# Designing a minibinder against a bacterial GNAT acetyltransferase

Target, a bacterial GNAT-family acetyltransferase: MIRKAVLDDIDLIEDTYNEHFKYEIEHEAYTVFKKGVYPTRADAERAINLKTMFVYEENRSIGGSIIIDKVQPTEYADIPWKGNFSKDEVMVIHLLMVRPSMSGKGIATLLIGYAVELAKTYNCKTLRLDTGSQNIPAVSLYKKNGFEIVASAPKKVGDVIAHKNHLYLERVL

Starting binder, 64 residues: SERERIRRKMREALEMMEAMENGDFERLDEFVDRFADDPEFIRAFQILFSMSEEERRELRAELR

This is the structural model for those sequences.
Amino acid sequence: MIRKAVLDDIDLIEDTYNEHFKYEIEHEAYTVFKKGVYPTRADAERAINLKTMFVYEENRSIGGSIIIDKVQPTEYADIPWKGNFSKDEVMVIHLLMVRPSMSGKGIATLLIGYAVELAKTYNCKTLRLDTGSQNIPAVSLYKKNGFEIVASAPKKVGDVIAHKNHLYLERVL
Amino acid sequence: SERERIRRKMREALEMMEAMENGDFERLDEFVDRFADDPEFIRAFQILFSMSEEERRELRAELR
């Protein structure tokens, strides 16, 4: 089941990050995520306190998490999005993470579906996200969930280019 | 052969990177659809990301 994360979830959420980092040491690293940099326990705590983190819970375990809010990264202003929507009409997906040991159960699809329904509840007209361009599995997942690639551009954090190649995707509702 | 299969995957990965650089998203979509479940292709694409432009140019010439 999918629900809003609470602070008592923090250890289990951190466990999902650590399982992901361990998986990428042992297998192919698809993501730009980096242990000690992003995501961290502090990132999860911030999102929980802002009430923007949601988790998939099964049998008292957390299989995945997602951040869903209306905060567009600065570089989104330069992206040729499919529609001219106001700030309040745009929902953004951040930090979608599924525990590798629970992969293949459709958890990511359920979390994305939850984001879509939440956006409709908030009367948003579109969802936006970005992902590393080498993360082909994530791109395929988002395409299967109605997202379209709209740009290839650098990822910025503030005014600094954090990564040279990201893909920007949008689903108009 | 395994060698020829790997070389084909590298050529396809170079073509996908070119599509991305040129903003050819229709072609990029086709690559994603074909190769999302292909670990060898995904590894090939990640290797290209670690290369310099000069290294990629040399690889492209070698794969001809």
């Amino acid at each position: 089941m999918i629900r809003k994360a609470v602070l008592d979830d923090i250890d289990l959420i951190e466990d999902t990050y650590n399982e992901h980092f361990k998986y990428e040491i042992e297998h192919e690293a698809y993501t730009v995520f980096k242990k000690g940099v992003y995501p961290t326990r502090a990132d999860a705590e911030r999102a929980i306190n802002l009430k923007t983190m949601f988790v998939y819970e099964e049998n008292r375990s957390i299989g995945g998490s997602i951040i869903i809010d209306k905060v567009q990264p600065t570089e989104y202003a330069d992206i040729p999005w499919k529609g001219n929507f106001s700030k309040d009409e745009v929902m953004v997906i951040h930090l979608l993470m599924v525990r590798p040991s629970m992969s293949g159960k459709g958890i990511a699809t359920l979390l994305i579906g939850y984001a879509v329904e939440l956006a409709k509840t908030y009367n948003c007209k579109t969802l936006r996200l970005d992902t590393g361009s080498q993360n082909i599995p994530a791109v395929s997942l988002y395409k299967k969930n109605g997202f379209e690639i709209v740009a290839s551009a650098p990822k910025k954090v503030g005014d600094v280019i954090a990564h040279k190649n990201h893909l920007y995707l949008e689903r108009v509702l | 052969s395994e060698r020829e299969r790997i070389r084909r995957k590298m050529r396809e990965a170079l073509e996908m990177m070119e599509a991305m650089e040129n903003g050819d998203f229709e072609r990029l979509d086709e690559f994603v659809d074909r190769f999302a479940d292909d670990p060898e292709f995904i590894r090939a694409f990640q290797i290209l990301f670690s290369m310099s432009e000069e290294e990629r140019r040399e690889l492209r010439a070698e794969l001809r």

The site on the target spans a helix (I136, P137, V139, S140, K143), strand residues (E148 to S152, L167) and loops (E28 to Y30, S133, Q134, N165). The binder faces it with its first three helices. All structures and binding effects here are computed, not measured. Each design is made from the running best and compared with it.

## 1. P39M

Suppose the budget covers only substitutions predicted to improve binding. Does P39M qualify?

Result: It doesn't; predicted binding is flat. The binder's P39, in helix 3, has no lasting contact with the target. Methionine reaches the target's Y30, but this extra packing brings no clear benefit. The starting binder remains the running best.

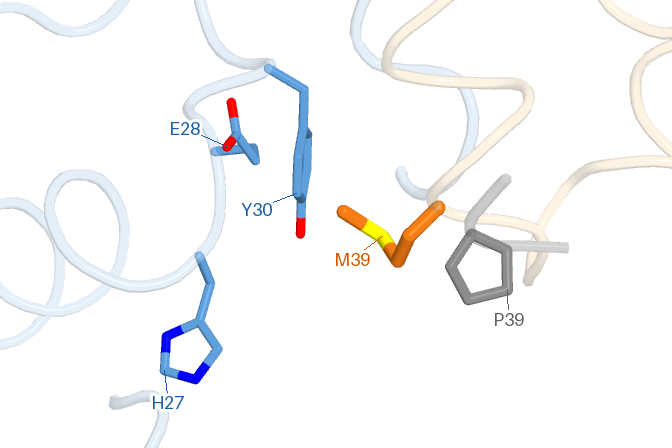
P39M near the target's H27, E28 and Y30, with the old side chain gray, the new one orange and target residues blue. The close-ups each come from a single predicted structure, whose polar contacts are dashed; the discussion ignores those that don't recur across predictions.

## 2. I42F

Weaker or stronger in the prediction: the binder with I42F?

Result: Much weaker. The binder's I42, in helix 3, nestles against the target's Y30, I136 and P137. With phenylalanine, the binder can no longer be placed reliably on the target. The rigid ring may be too bulky for this space. I42 stays.

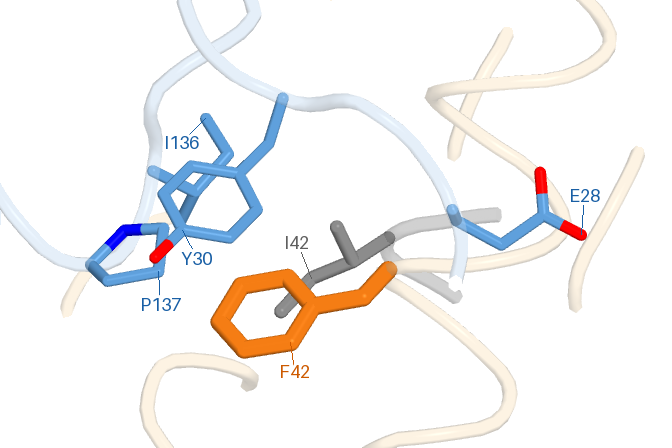
I42F among the target's E28, Y30, I136 and P137.

## 3. P39G

Does P39G hurt predicted binding?

Result: No, it is essentially unchanged. Glycine, like proline, makes no persistent target contact. Three very different residues perform alike here, suggesting that position 39 contributes little. The running best keeps proline.

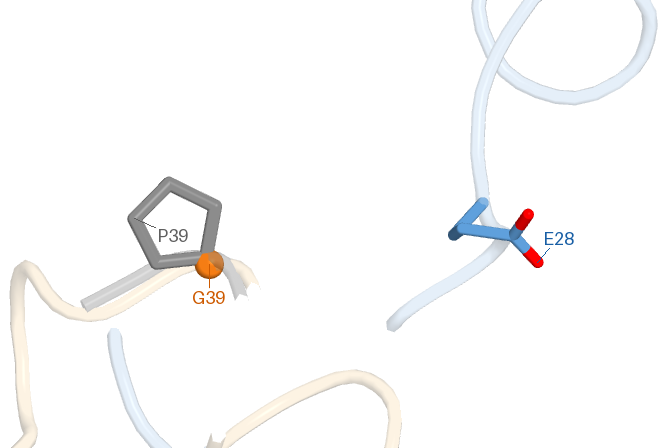
P39G near the target's E28.

## 4. M16L+D29I+Q46E

Does M16L+D29I+Q46E earn a place by improving predicted binding?

Result: It doesn't; predicted binding falls sharply. In the running best, M16 (helix 1) touches the target's I136, and D29 (helix 2) forms a salt bridge with its K143. The binder's Q46 (helix 3) hydrogen-bonds to the target's A29 backbone and lies against Y30 and Q134.

The new design has no dependable placement. Isoleucine cannot form a salt bridge, and glutamate lacks glutamine's hydrogen-bond donor, but no single substitution can be blamed. None is kept.

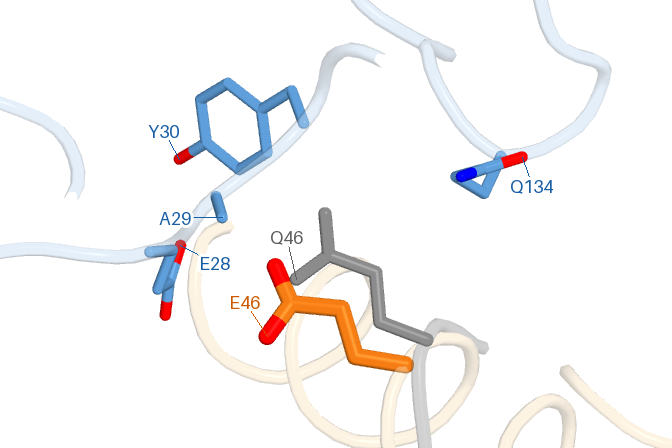
Q46E, laid onto the earlier design's pose, with the target's E28, A29, Y30 and Q134.

## 5. D29E

Is the binder with D29E expected to be weaker or stronger?

Result: Stronger. Glutamate preserves aspartate's salt bridge with the target's K143. It also rests against K143 and I149 and hydrogen-bonds to the I149 backbone. Its extra methylene probably gives it the reach to link the target's helix and strand. This design becomes the running best.

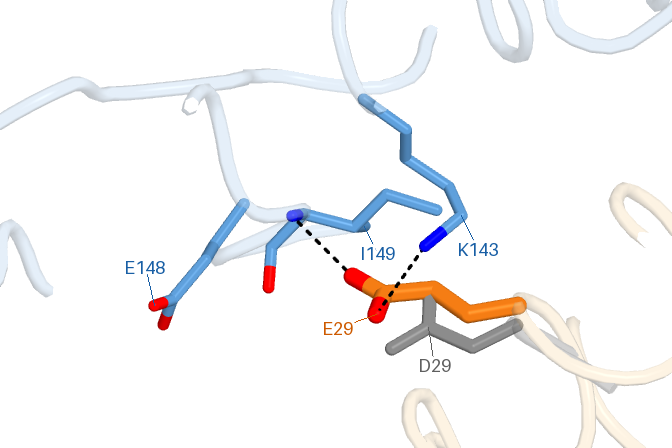
D29E with the target's K143, E148 and I149.

## 6. F45Y

Does F45Y hurt modelled binding?

Result: No, it helps. Both rings, at this position in helix 3, lie against the target's Q134 and I136. Elsewhere, the binder's M20 loses touch with the target's L167. A hydroxyl might suit the polar surroundings of Q134, but no new hydrogen bond appears, so the contacts leave the gain unexplained. Y45 joins E29 in the running best.

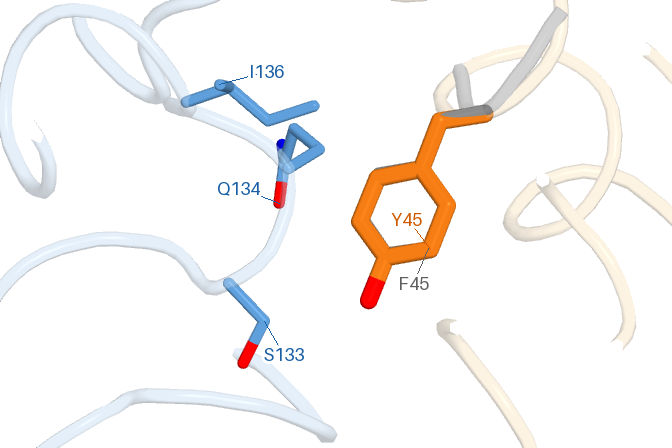
F45Y beside the target's S133, Q134 and I136.

## 7. A36D

If only predicted gains count, does A36D qualify?

Result: It doesn't; predicted binding holds level. The binder's A36, in a loop, only grazes the target's I136 and S140. Aspartate presses against S140, hydrogen-bonds to it and forms a salt bridge with the target's K144. Meanwhile, the binder's Q46 loses its hydrogen bond to the target's A29 backbone. That loss, or the cost of stripping water from a charge, may cancel the gains. A36 stays.

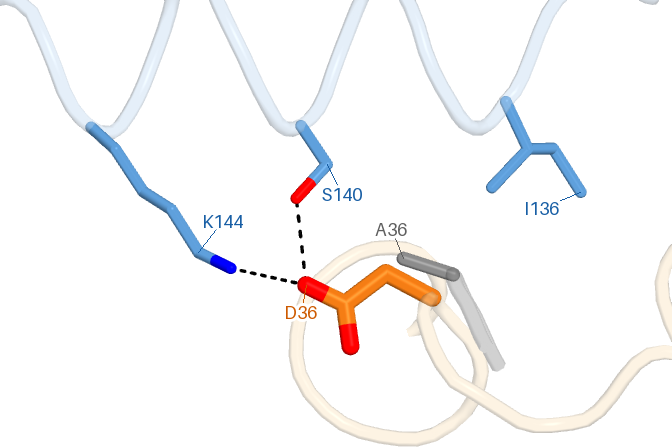
A36D with the target's I136, S140 and K144.

## 8. E21Q+I42L+A61R

Weaker or stronger, as computed: the binder with E21Q+I42L+A61R?

Result: Stronger. Binder positions 21 (helix 1) and 61 (helix 4) make no lasting target contact before or after. In the running best, I42 touches only the target's I136 and P137, while L42 reaches Y30 as well. The binder's M20 regains the target's L167, and its V32 gains contact with I136 as F41 loses it.

Leucine may fit well because it changes the shape without adding phenylalanine's bulk, but this design cannot separate the substitutions. All three enter the running best.

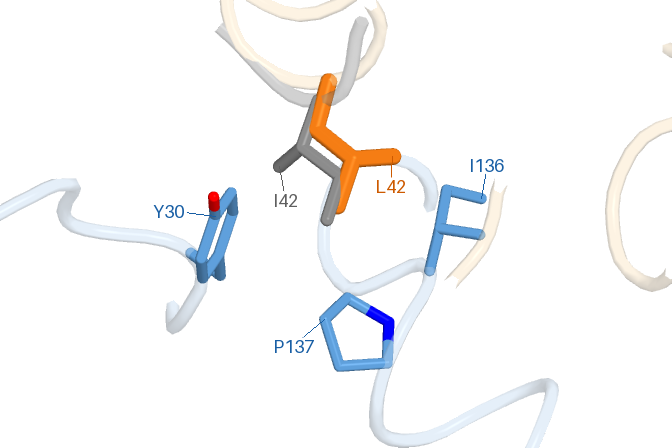
I42L against the target's Y30, I136 and P137.

## 9. V32L

Does V32L hurt binding in the prediction?

Result: Yes, badly. The binder's V32, in helix 2, sits against I136, V139, S140 and K143 on the target's helix. Leucine retains only I136 and V139. The binder's E29 also loses its salt bridge with K143 and all contact with I149.

The binder's D37 gains a salt bridge with the target's K144, and Q46 a hydrogen bond to the Q134 backbone, without making up the loss. The longer side chain probably pushes helix 2 out of position. V32 stays.

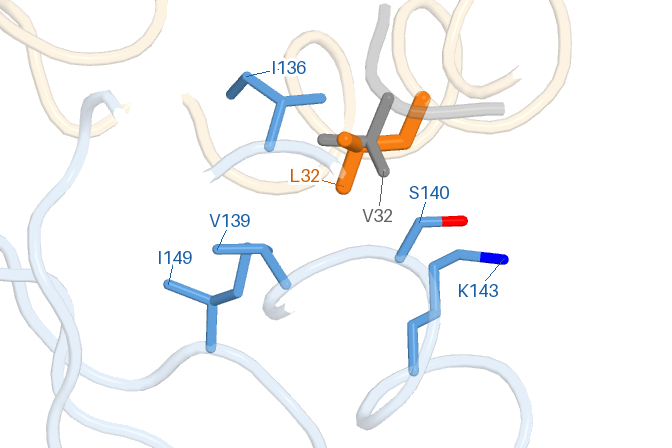
V32L with the target's I136, V139, S140, K143 and I149.

## 10. L28F

On a budget reserved for predicted improvements, does L28F make the cut?

Result: It doesn't; predicted binding goes down. The binder's L28, in helix 2, meets the target's hydrophobic I149 and L167. Phenylalanine keeps these and adds I136, while the binder's M20 picks up the target's N165. However, E29 loses its hydrogen bond to the I149 backbone, suggesting that the ring displaces its neighbor. L28 stays.

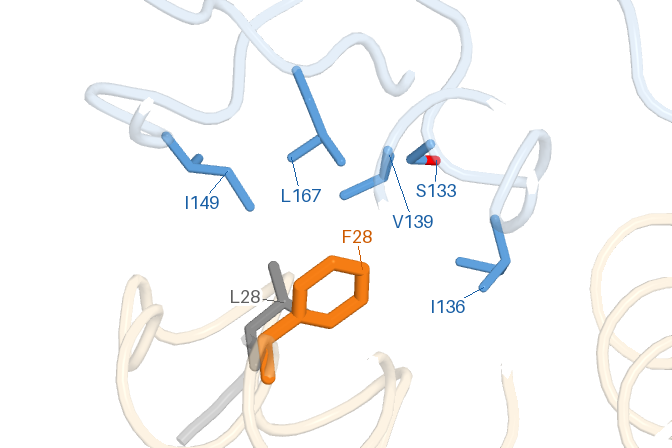
L28F among the target's S133, I136, V139, I149 and L167.

## 11. E2S+E53D+E58A

Is the binder with E2S+E53D+E58A predicted to be weaker or stronger?

Result: Neither. Position 2 lies in the binder's helix 1, and positions 53 and 58 in helix 4. None holds a target contact before or after, which probably explains why shedding negative charge here matters little. The running best is unchanged.

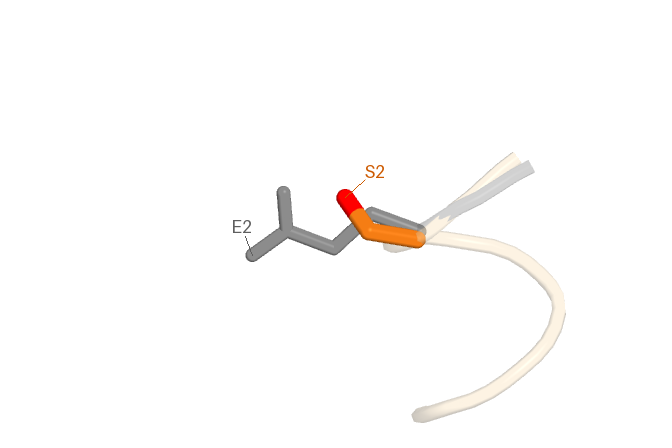
E2S, with no target residue close enough to draw.

## 12. F49H

Is F49H expected to hurt binding?

Result: No, predicted binding is about the same. The binder's F49, in helix 3, covers the target's polar S133, Q134 and N165. Histidine gives up N165, keeps the others and hydrogen-bonds to S133. This looks like an even trade of packing for a polar bond. F49 stays.

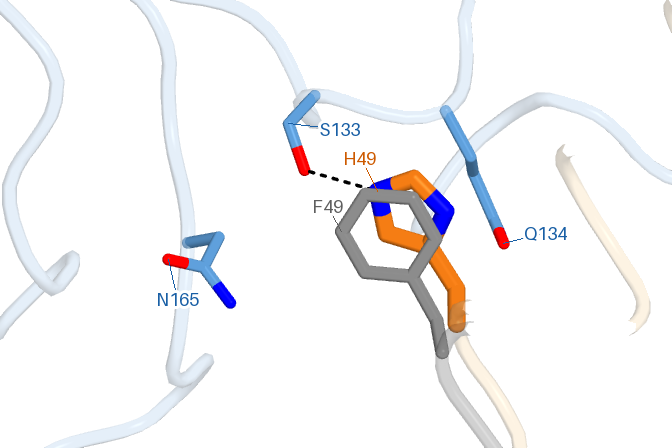
F49H beside the target's S133, Q134 and N165.

## 13. F25M

Does F25M qualify as a predicted improvement?

Result: It doesn't; modelled binding drops. The binder's F25, in helix 2, lies along the target's strand from I149 to S152. Methionine loses S152, although the binder's M20 gains the target's N165. A broad, flat ring probably covers this strand better than a thin, flexible chain. F25 stays.

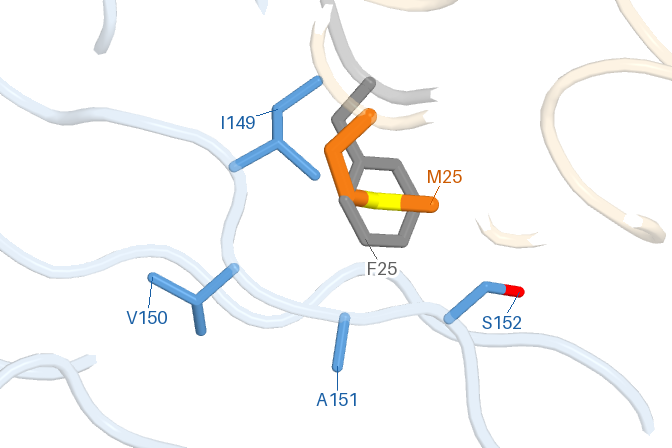
F25M along the target's I149, V150, A151 and S152.

## 14. L28F+F49H+S52T

Weaker or stronger, by prediction: the binder with L28F+F49H+S52T?

Result: Weaker. Binder position 52, in a loop, makes no steady target contact with either residue. H49 hydrogen-bonds to the target's S133, but its packing shrinks to Q134. F28 again adds the target's I136, M20 gains N165, and E29 loses its bond to the I149 backbone. L28F is the likely cause, since alone it lowers predicted binding and F49H does not. None is carried forward.

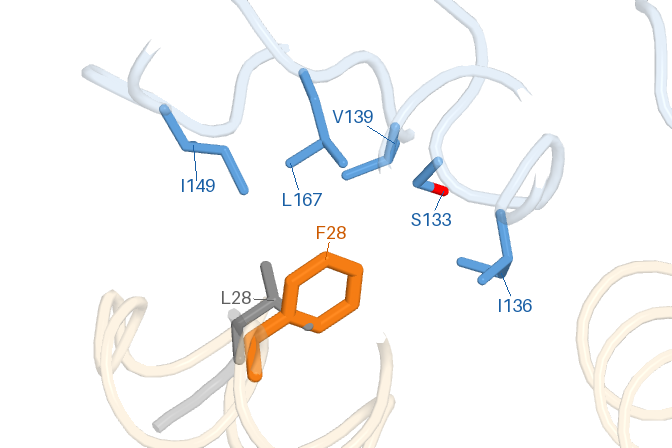
L28F in the combined design, with the target's S133, I136, V139, I149 and L167.

## 15. R8E

Does R8E hurt computed binding?

Result: No, it is essentially unchanged. This reverses a charge in the binder's helix 1, but neither side chain engages the target, so there is apparently little to disrupt. R8 stays.

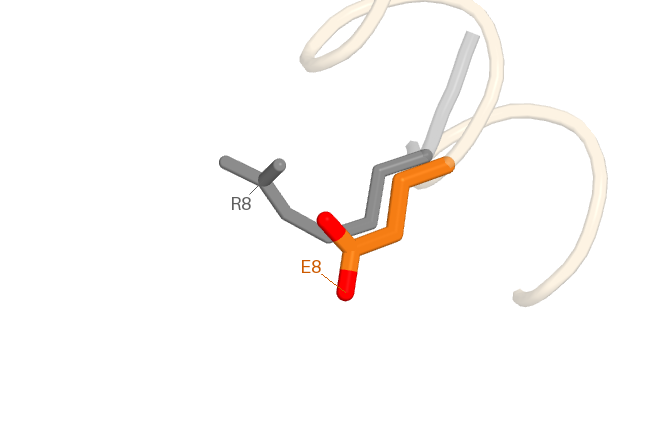
R8E, with no target residue near enough to draw.

## 16. R3E

With room in the budget only for predicted gains, does R3E qualify?

Result: It doesn't; predicted binding is flat. Neither arginine nor glutamate, near the start of the binder's helix 1, holds a target contact, so the charge here seems unimportant. R3 stays.

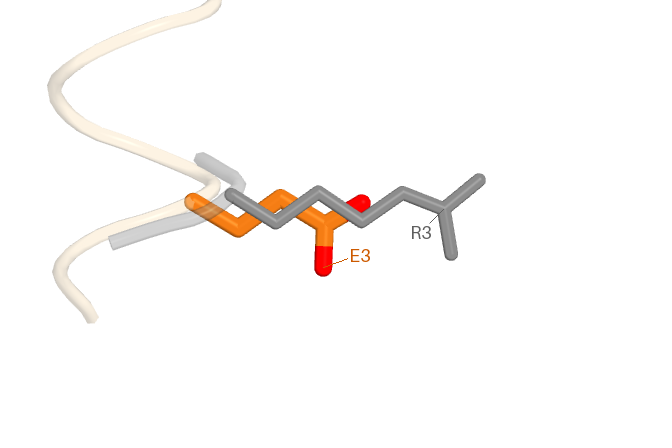
R3E, with no target residue in drawing range.

## What this target wants

The overall best is design 8, carrying E21Q+D29E+I42L+F45Y+A61R. It is predicted to bind far better than the start, with a confidently modelled interface.

Final binder: SERERIRRKMREALEMMEAMQNGDFERLEEFVDRFADDPEFLRAYQILFSMSEEERRELRRELR

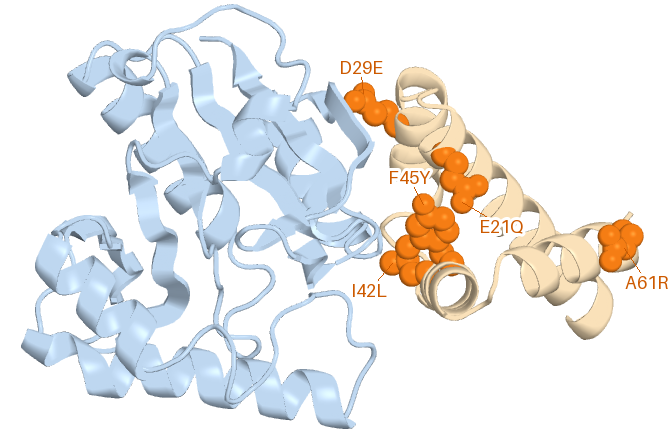
The whole final complex, with the target pale blue, the binder pale orange and side chains that differ from the start as orange spheres.

In the binder's helix 2, the predictions favor an aromatic ring at 25 along the target's I149 to S152, leucine at 28 against I149 and L167, and compact valine at 32 against the target's helix. Glutamate at 29 reaches both K143 and the I149 backbone, while the binder's D33 also pairs with K143.

In helix 3, they favor an aliphatic residue at 42 against the target's Y30, I136 and P137, with leucine supported only as part of a combination. Tyrosine is preferred at 45, over Q134 and I136, and either phenylalanine or histidine serves at 49. The binder also retains R43 paired with the target's E28, Q46 bonded to the A29 backbone, and M16 and M20 against I136 and L167, though none is tested alone.

The predictions disfavor extra bulk at binder positions 28, 32 and 42, and trading the ring at 25 for methionine. Added contacts at 36 or 39 and charge reversals away from the interface bring no clear gain. Above all, the predictions favor side chains that fit closely while leaving their neighbors' bonds intact.